Side-chain changes in an antibody against a Cytobacillus GIY-YIG protein

The target is a GIY-YIG nuclease family protein from Cytobacillus, with this sequence: MKPDRKKELKQQYKEMKTYYGVIRIKNESNGKKFIDAVPNVKNRWLTSKMTLNDGRHMNKELQEDWHKYGEDVFSYEVLWRKDKSEINDMKFELQKKRKEWILKEEAYDDKGYHHKPEE

The binder is an antibody Fv, which starts as: VH: QVQLVQSGAEVKKPGSSVKVSCKASGYIFTDAFMNWVRQAPGQGLEYLGIIFAEDDITNYNEKFKGRVTITADKSTSTAYMELSSLRSEDTAVYYCARTDQDPVGIGTGLDVWGQGTMVTVSS VL: DVVMTQSPLSLPVTLGQPASISCRSSQSLVRRNGNTSLYWFQQRPGQSPRRLIYQVSNRASGVPDRFSGSGSGTDFTLKISRVEAEDVGVYYCMQTRRTLPTFGQGTKLEIK

Structure prediction before any mutation:
Amino acid sequence: MKPDRKKELKQQYKEMKTYYGVIRIKNESNGKKFIDAVPNVKNRWLTSKMTLNDGRHMNKELQEDWHKYGEDVFSYEVLWRKDKSEINDMKFELQKKRKEWILKEEAYDDKGYHHKPEE
Amino acid sequence: QVQLVQSGAEVKKPGSSVKVSCKASGYIFTDAFMNWVRQAPGQGLEYLGIIFAEDDITNYNEKFKGRVTITADKSTSTAYMELSSLRSEDTAVYYCARTDQDPVGIGTGLDVWGQGTMVTVSS
Amino acid sequence: DVVMTQSPLSLPVTLGQPASISCRSSQSLVRRNGNTSLYWFQQRPGQSPRRLIYQVSNRASGVPDRFSGSGSGTDFTLKISRVEAEDVGVYYCMQTRRTLPTFGQGTKLEIK
């Protein structure tokens, strides 16, 4: 196998990995944060914008501010991610990570789009 | 090697439906978007819609909303576009095309295209 | 929707000479992070489109360096420094700044 072909195959294998993680959408005009834990972080900003622009986002307060302020005031970040293949109970892991990061980012009540999670 | 292989040409009557398939290989199907674009004979490119295969999140060109349905089958890494209530002006080549995220999170645009599927609508 | 307007729509060029294609958008394509969501595609006769340029000026893999993109805001240009016979085809600009991508009308490049 030629060296260039071997390197190309390694790159393809690396690109086949899936990462779960935590994303943040922040309204930069008022500082409010939205946190979500997702089973695949890849392209999540585009899916979020598709949902919000179509009026179909599950978080009502975020949806309202998206329409009110427009897309351009919001920023997006992947706060944390990990290889999905290491997790047996993804639903439980995502619920746990979502709660942890909502608390860590203080993304609730007057400072975010969530209600404060119970301890 | 990333590859998109589409189903074969179709001839349809007005009022019927067509469902075009697009089988993907060489990448993680659920990590990327599949777009559908059409091109009438001698005309430019017209965007139909998009699906994110992981969550089945879709967006459609409003011109086609209500007539177009885009779906994905994760088990076969295949996307589908179905267009209903066909008219003669729906005669076109239909393309699938992938959108993927670059390494630094900068948006991509239609980086890999299928070979196209000719759909002819005639009475 | 963002309207993309190309000019010229037909571009006859002598082999070895430069070619230039203009694309204008009805809205700014600049994102909050400073990136600009403008792409160029080439469609050779009888073939699927292929991506030439992403994000205004970045050549896609396998695209010869005689192709270059430039522009800012709403005005963009695709240049071919020396046209070759294989460059015959239709060229499209596209924006993805808004969720619904839109294409220009296309510019048909022909050899005189």

The site centers on the target's Val41 to Arg56, a largely helical stretch, and extends to Glu71, Asp72 and the strand that follows. The heavy chain mainly faces the first region and the light chain the second. Residues are numbered sequentially along each chain, without an antibody numbering scheme.

All structures and effects on binding here come from computation, not experiment. Each step alters the best design so far, the incumbent, and is judged against it.

What happens with heavy-chain D55P? Predicted affinity is lower. In the starting design, Asp55 of CDR-H2 forms a salt bridge with the target's Arg44. The proline variant yields no reliable model of the complex, so its contacts are unknown. Proline restricts the backbone and removes an amide hydrogen, which may distort this loop. The starting design remains the incumbent.

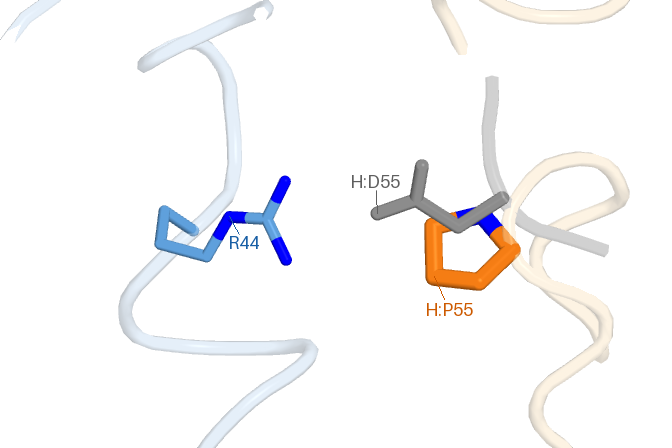
Heavy-chain D55P beside the target's Arg44, with the old side chain gray, the new one orange and target residues blue. The close-ups each come from a single predicted structure, whose polar contacts are dashed; the discussion ignores those that don't recur across predictions.

How does heavy-chain A32I fare? It is predicted to weaken binding and is dropped. Ala32 of CDR-H1 only grazes the target's Asn43, and with isoleucine the antibody cannot be placed with confidence. One possibility is that a larger, branched side chain crowds the loop and disturbs its neighbor, heavy-chain Phe33, which rests against the target's Asn43, Leu46, Thr47 and Met50.

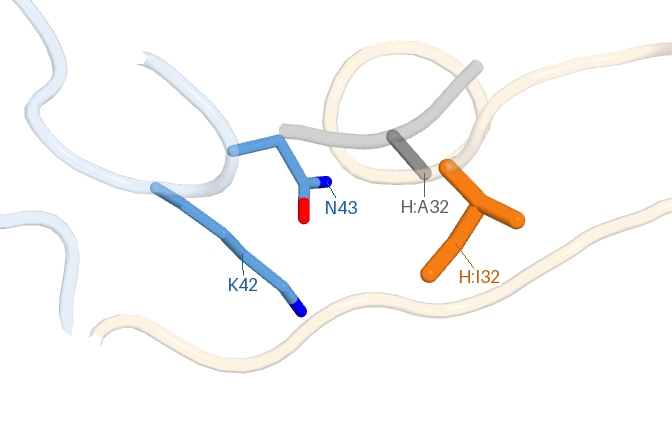
Heavy-chain A32I with the target's Lys42 and Asn43.

What does heavy-chain I57T do? This change is computed to be unfavorable, so isoleucine stays. Ile57 of CDR-H2 lies against Thr47 and Met50 on the target's helix, while the threonine variant has no dependable pose. Threonine is branched like isoleucine but smaller and more polar, and its hydroxyl is probably a poor partner for the nonpolar methionine.

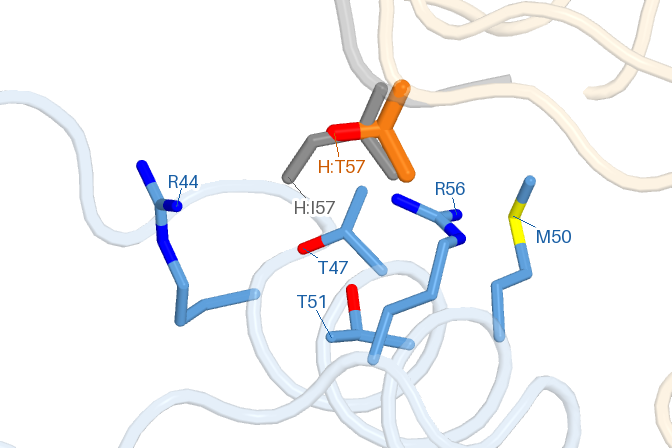
Heavy-chain I57T near the target's Thr47, Met50 and Thr51.

What comes of heavy-chain D55E? Predicted affinity is higher, and the variant becomes the incumbent. Glutamate keeps the charge and adds a methylene, yet the salt bridge to the target's Arg44 fades to a glancing contact. The pose shifts: heavy-chain Asn59 gains hydrogen bonds to the target's Asn53 and Met50 backbone, and light-chain Thr99 bonds to the target's Glu71, while heavy-chain Asp31 stops packing against the target's Lys42. The benefit seems to come from this repositioning more than from any contact of Glu55 itself.

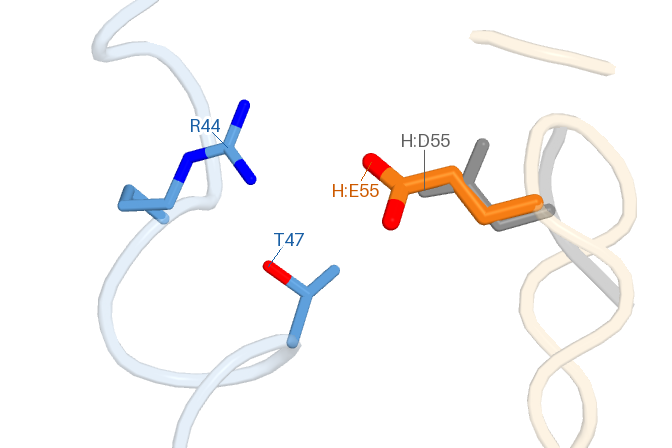
Heavy-chain D55E with the target's Arg44 and Thr47, the old binder superimposed on the new pose.

What if heavy-chain F33K and N59Q are combined with light-chain R31E? The set is predicted to destabilize the complex severely and is discarded. No trustworthy pose emerges. Heavy-chain Phe33 covers a largely nonpolar patch around the target's Leu46 and Met50, where a lysine charge could be costly to bury. Glutamine may overreach the hydrogen bonds of heavy-chain Asn59, while the light-chain change removes a positive charge near the target's Lys49. The blame cannot be assigned to any one change.

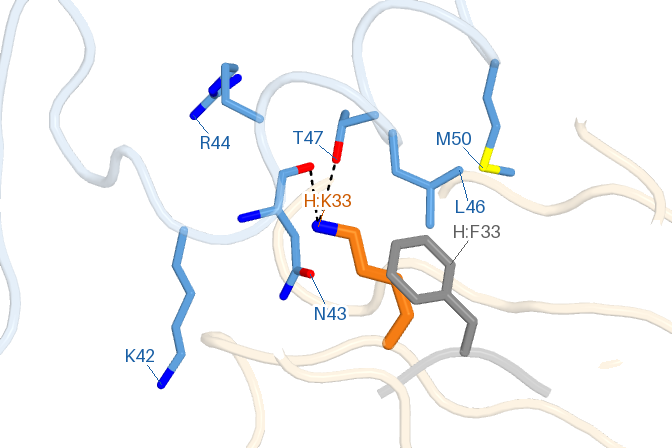
Heavy-chain F33K among the target's Asn43, Leu46, Thr47 and Met50.

How does light-chain R31D compare with the incumbent? It is predicted to strengthen binding and is carried forward. Arg31 of CDR-L1 sits close to the target's Lys49, putting like charges together. Aspartate makes no lasting contact with the target, so relief of repulsion is a likely explanation. Nearby, light-chain Asn33 gains a hydrogen bond to the backbone of the target's Tyr76. Glutamate may offer similar relief in the previous step, masked by the accompanying changes.

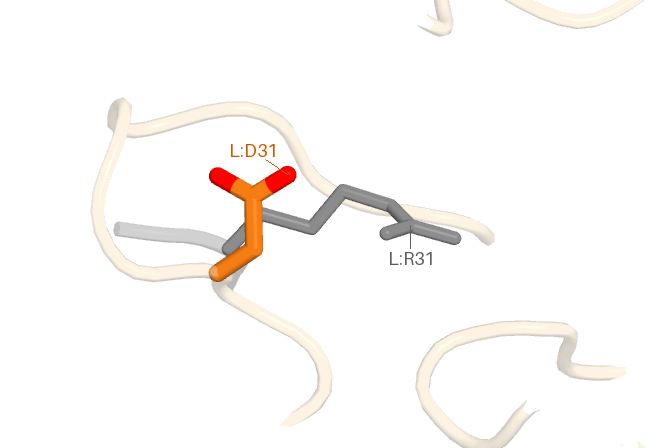
Light-chain R31D, with the old binder overlaid on the new pose and no target residue near enough to draw.

What is the effect of heavy-chain P103I? It is computed to be favorable and joins the incumbent. Pro103 of CDR-H3 merely brushes the target's Val41, Lys42, Val78 and Arg81, whereas isoleucine packs against Val41, Lys42 and Arg81. Lysine and arginine have long hydrocarbon stems, which together with valine plausibly suit a nonpolar partner. Hydrogen bonds involving backbone atoms also appear, from heavy-chain Gln101 to the target's Asn43 and Leu46, and from heavy-chain Asp31 to its Lys42.

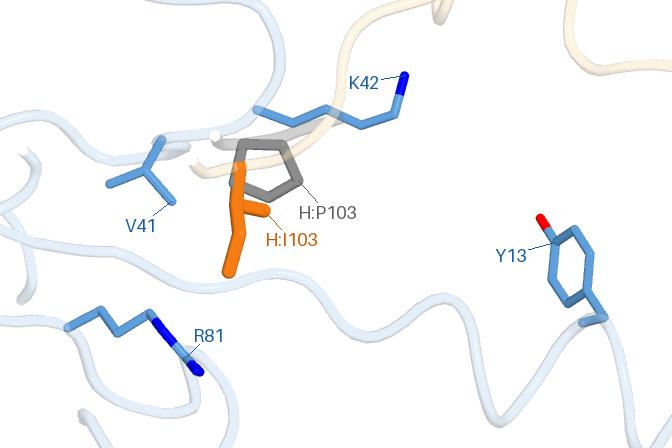
Heavy-chain P103I with the target's Tyr13, Val41, Lys42 and Arg81.

What follows from heavy-chain G107S? Predicted affinity is about the same, and the incumbent keeps glycine. Neither residue makes a persistent contact with the target from this part of CDR-H3, so the small added side chain appears to have little to gain or disturb.

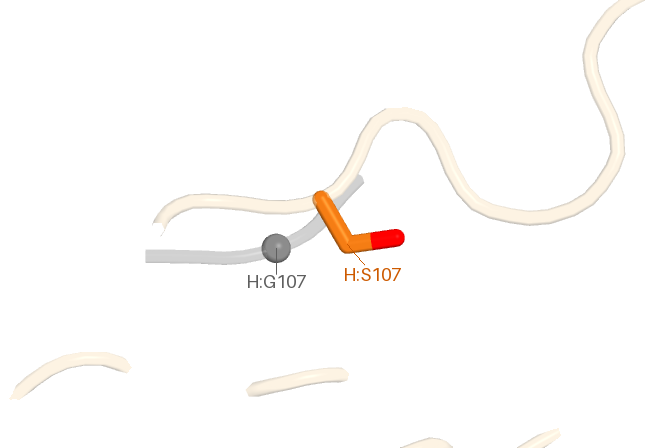
Heavy-chain G107S, with no target residue close enough to show.

How does heavy-chain F52M turn out? It is expected to hurt binding and is not kept. The ring of Phe52 in CDR-H2 rests on the target's Asn43 and Thr47, while methionine only skims Thr47 and Met50. Heavy-chain Ile57 picks up contact with the target's Thr51, but heavy-chain Asp31 loses its backbone hydrogen bond to the target's Lys42. A flat, rigid ring probably covers this surface better than a flexible chain.

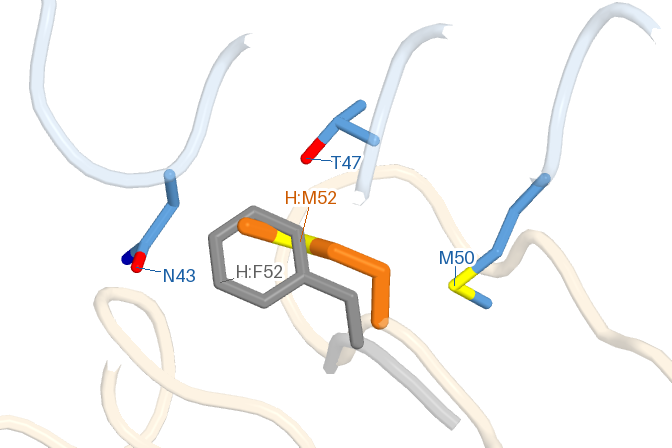
Heavy-chain F52M beside the target's Asn43, Thr47 and Met50.

What about light-chain N33W? Predicted affinity is much lower, and asparagine stays. Asn33 of CDR-L1 hydrogen-bonds to the backbone of the target's Tyr76, whereas tryptophan makes only faint contact with Tyr76 and Glu77. Across the interface, heavy-chain Gln101 loses its packing against the target's Asn43 and its bond to the Leu46 backbone, and heavy-chain Asp31 loses its bond to the target's Lys42. The bulky ring may both remove a polar anchor and unsettle the wider fit.

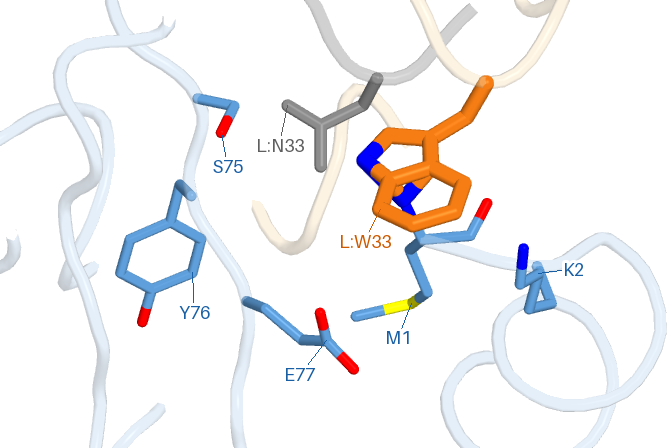
Light-chain N33W near the target's Ser75, Tyr76 and Glu77.

Where does heavy-chain I57Y lead? It is predicted to weaken binding greatly and is set aside. Isoleucine contacts the target's Thr47 and Met50; tyrosine lies against Met50, Thr51 and Arg56 and hydrogen-bonds to the Met50 backbone. Heavy-chain Asp31 and Thr58 gain hydrogen bonds too. However, heavy-chain Asn59 loses both its packing and its bond to that methionine, and Asp31 loses its bond to the target's Lys42. Tyrosine may displace a better-placed neighbor, though the contacts do not readily explain so large a loss.

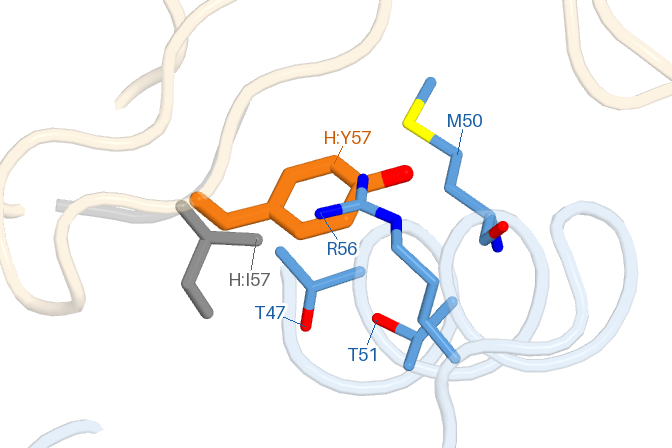
Heavy-chain I57Y with the target's Thr47, Met50, Thr51 and Arg56, the old binder superimposed on the new pose.

What if heavy-chain D100Q and G107S are combined with light-chain R32P? Together they are predicted to stabilize the complex, and all three enter the incumbent. Heavy-chain Gln100 gives up aspartate's salt bridge to the target's Lys42 and only grazes Lys42 and Asn43, while heavy-chain Ser107 has no steady partner. Light-chain Pro32 keeps arginine's packing against the target's Glu28 and Ser75, but loses Val73, Phe74 and a bond to the Asp72 backbone.

Heavy-chain Asp31 also loses its bond to the target's Lys42. Against these losses, heavy-chain Gln101 gains a backbone-to-backbone hydrogen bond with the target's Asn43, plus packing and a backbone bond at Trp45. A better-seated CDR-H3 may explain the result. G107S alone is about neutral, but no single change can be credited.

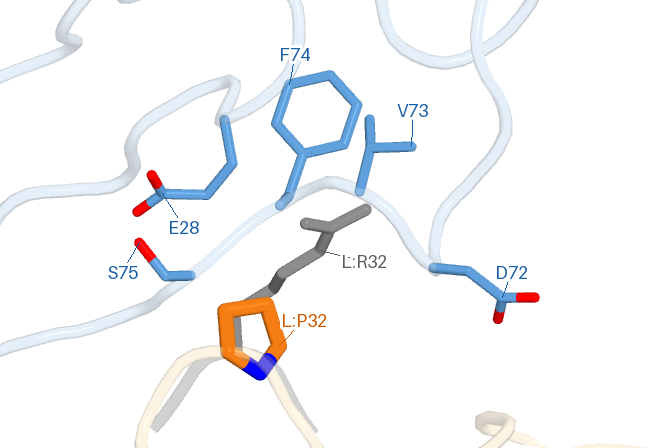
Light-chain R32P with the target's Glu28 and Asp72 through Ser75.

What does light-chain Q27Y do? Predicted binding is essentially unchanged, so glutamine remains. Gln27 of CDR-L1 hydrogen-bonds to the target's Asp72, and tyrosine does likewise while also packing against it. Either side chain can donate a hydrogen bond to a carboxylate, and the extra contact brings no evident benefit.

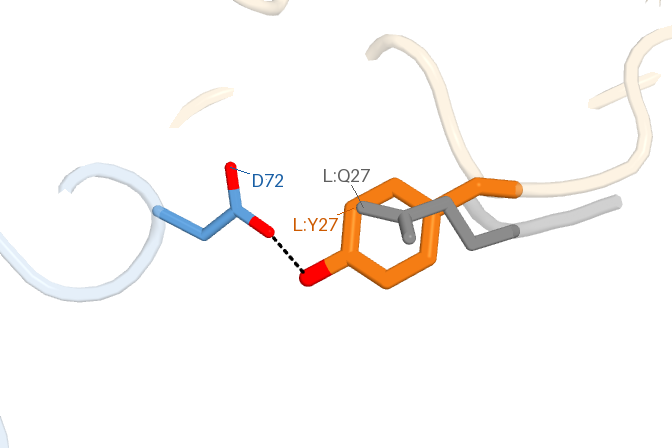
Light-chain Q27Y beside the target's Asp72.

How do heavy-chain I50V and Q101F fare alongside light-chain P32R? The combination is computed to be strongly unfavorable, and the incumbent stands. Heavy-chain Val50 scarcely reaches the target's Met50, which isoleucine packs against. Heavy-chain Phe101 retains only packing with the target's Leu46, losing glutamine's hydrogen bonds to Asn43, Trp45 and Leu46. Light-chain Arg32 recovers its bond to the target's Asp72 backbone.

The pose shifts as well, giving heavy-chain Asp31 a salt bridge to the target's Lys42 but separating heavy-chain Asn59 from the target's Met50 and Asn53. Loss of the Gln101 network is a plausible cause, since a phenyl ring cannot replace an amide's hydrogen bonds, but this step does not isolate it.

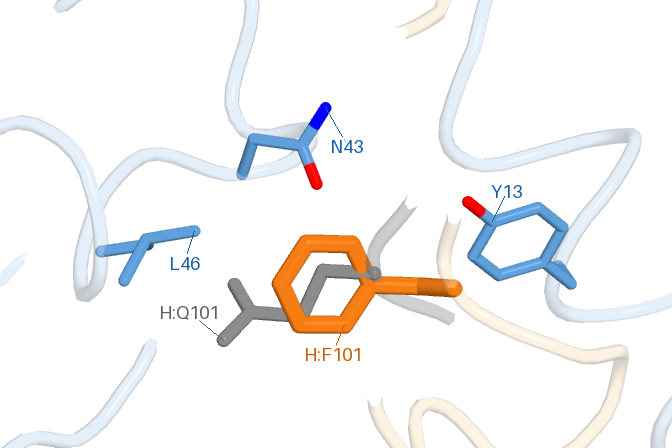
Heavy-chain Q101F with the target's Tyr13, Asn43 and Leu46, the old binder overlaid on the new pose.

What happens with heavy-chain Q101D? It is computed to be roughly neutral and is not adopted. Aspartate preserves the hydrogen bonds to the target's Asn43 and to the backbone of Trp45 and Leu46, though it no longer packs against Trp45. Heavy-chain Asp102 also comes near the like-charged Glu15 of the target. The position appears to accept either polar side chain, provided the hydrogen bonds survive.

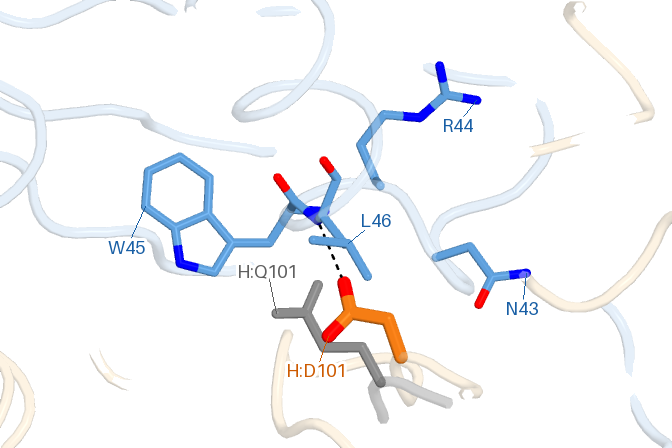
Heavy-chain Q101D with the target's Asn43, Arg44, Trp45 and Leu46.

What is the effect of heavy-chain I57V? Predicted affinity holds about level, and isoleucine is retained. Both side chains pack against the target's Met50. Valine has nearly the shape of threonine, so the earlier I57T result may reflect polarity more than size, although the two changes are made in different incumbents.

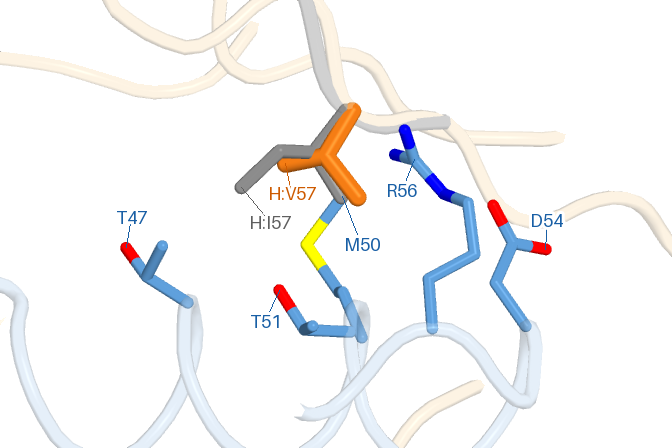
Heavy-chain I57V near the target's Thr47, Met50 and Thr51.

The best design of the series carries heavy-chain D55E, D100Q, P103I and G107S with light-chain R31D and R32P. Its predicted affinity is far higher than that of the start, and its interface is modelled with confidence. Its sequence is: VH: QVQLVQSGAEVKKPGSSVKVSCKASGYIFTDAFMNWVRQAPGQGLEYLGIIFAEEDITNYNEKFKGRVTITADKSTSTAYMELSSLRSEDTAVYYCARTQQDIVGISTGLDVWGQGTMVTVSS VL: DVVMTQSPLSLPVTLGQPASISCRSSQSLVDPNGNTSLYWFQQRPGQSPRRLIYQVSNRASGVPDRFSGSGSGTDFTLKISRVEAEDVGVYYCMQTRRTLPTFGQGTKLEIK

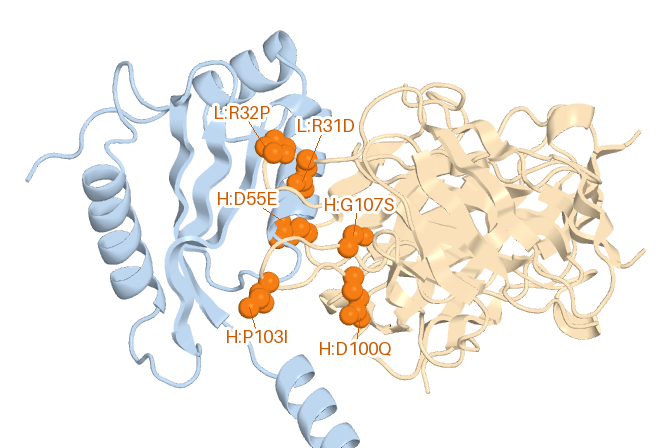
The whole final complex, with the target pale blue, the binder pale orange and side chains that differ from the start as orange spheres.

What does this target want from a binder? The predictions favor nonpolar cover for its helix around Leu46, Thr47 and Met50: aromatic rings at heavy-chain 33 and 52, isoleucine at 50, and isoleucine or valine at 57. Heavy-chain Ile103 adds packing against the target's Val41, Lys42 and Arg81.

They also favor well-placed polar groups. Glutamine or aspartate at heavy-chain 101 engages the backbone at the start of the helix, heavy-chain Asn59 bonds farther along it, and light-chain Asn33 reaches the strand. Light-chain Gln27, Arg97, Arg98 and Thr99 meet the target's acidic Glu71 and Asp72, although only position 27 is varied here. Salt bridges to the target's Lys42 and Arg44 appear dispensable.

The predictions argue against a positive charge at light-chain 31, proline at heavy-chain 55, added bulk at heavy-chain 32 or light-chain 33, methionine at heavy-chain 52, and a polar or large aromatic side chain at heavy-chain 57.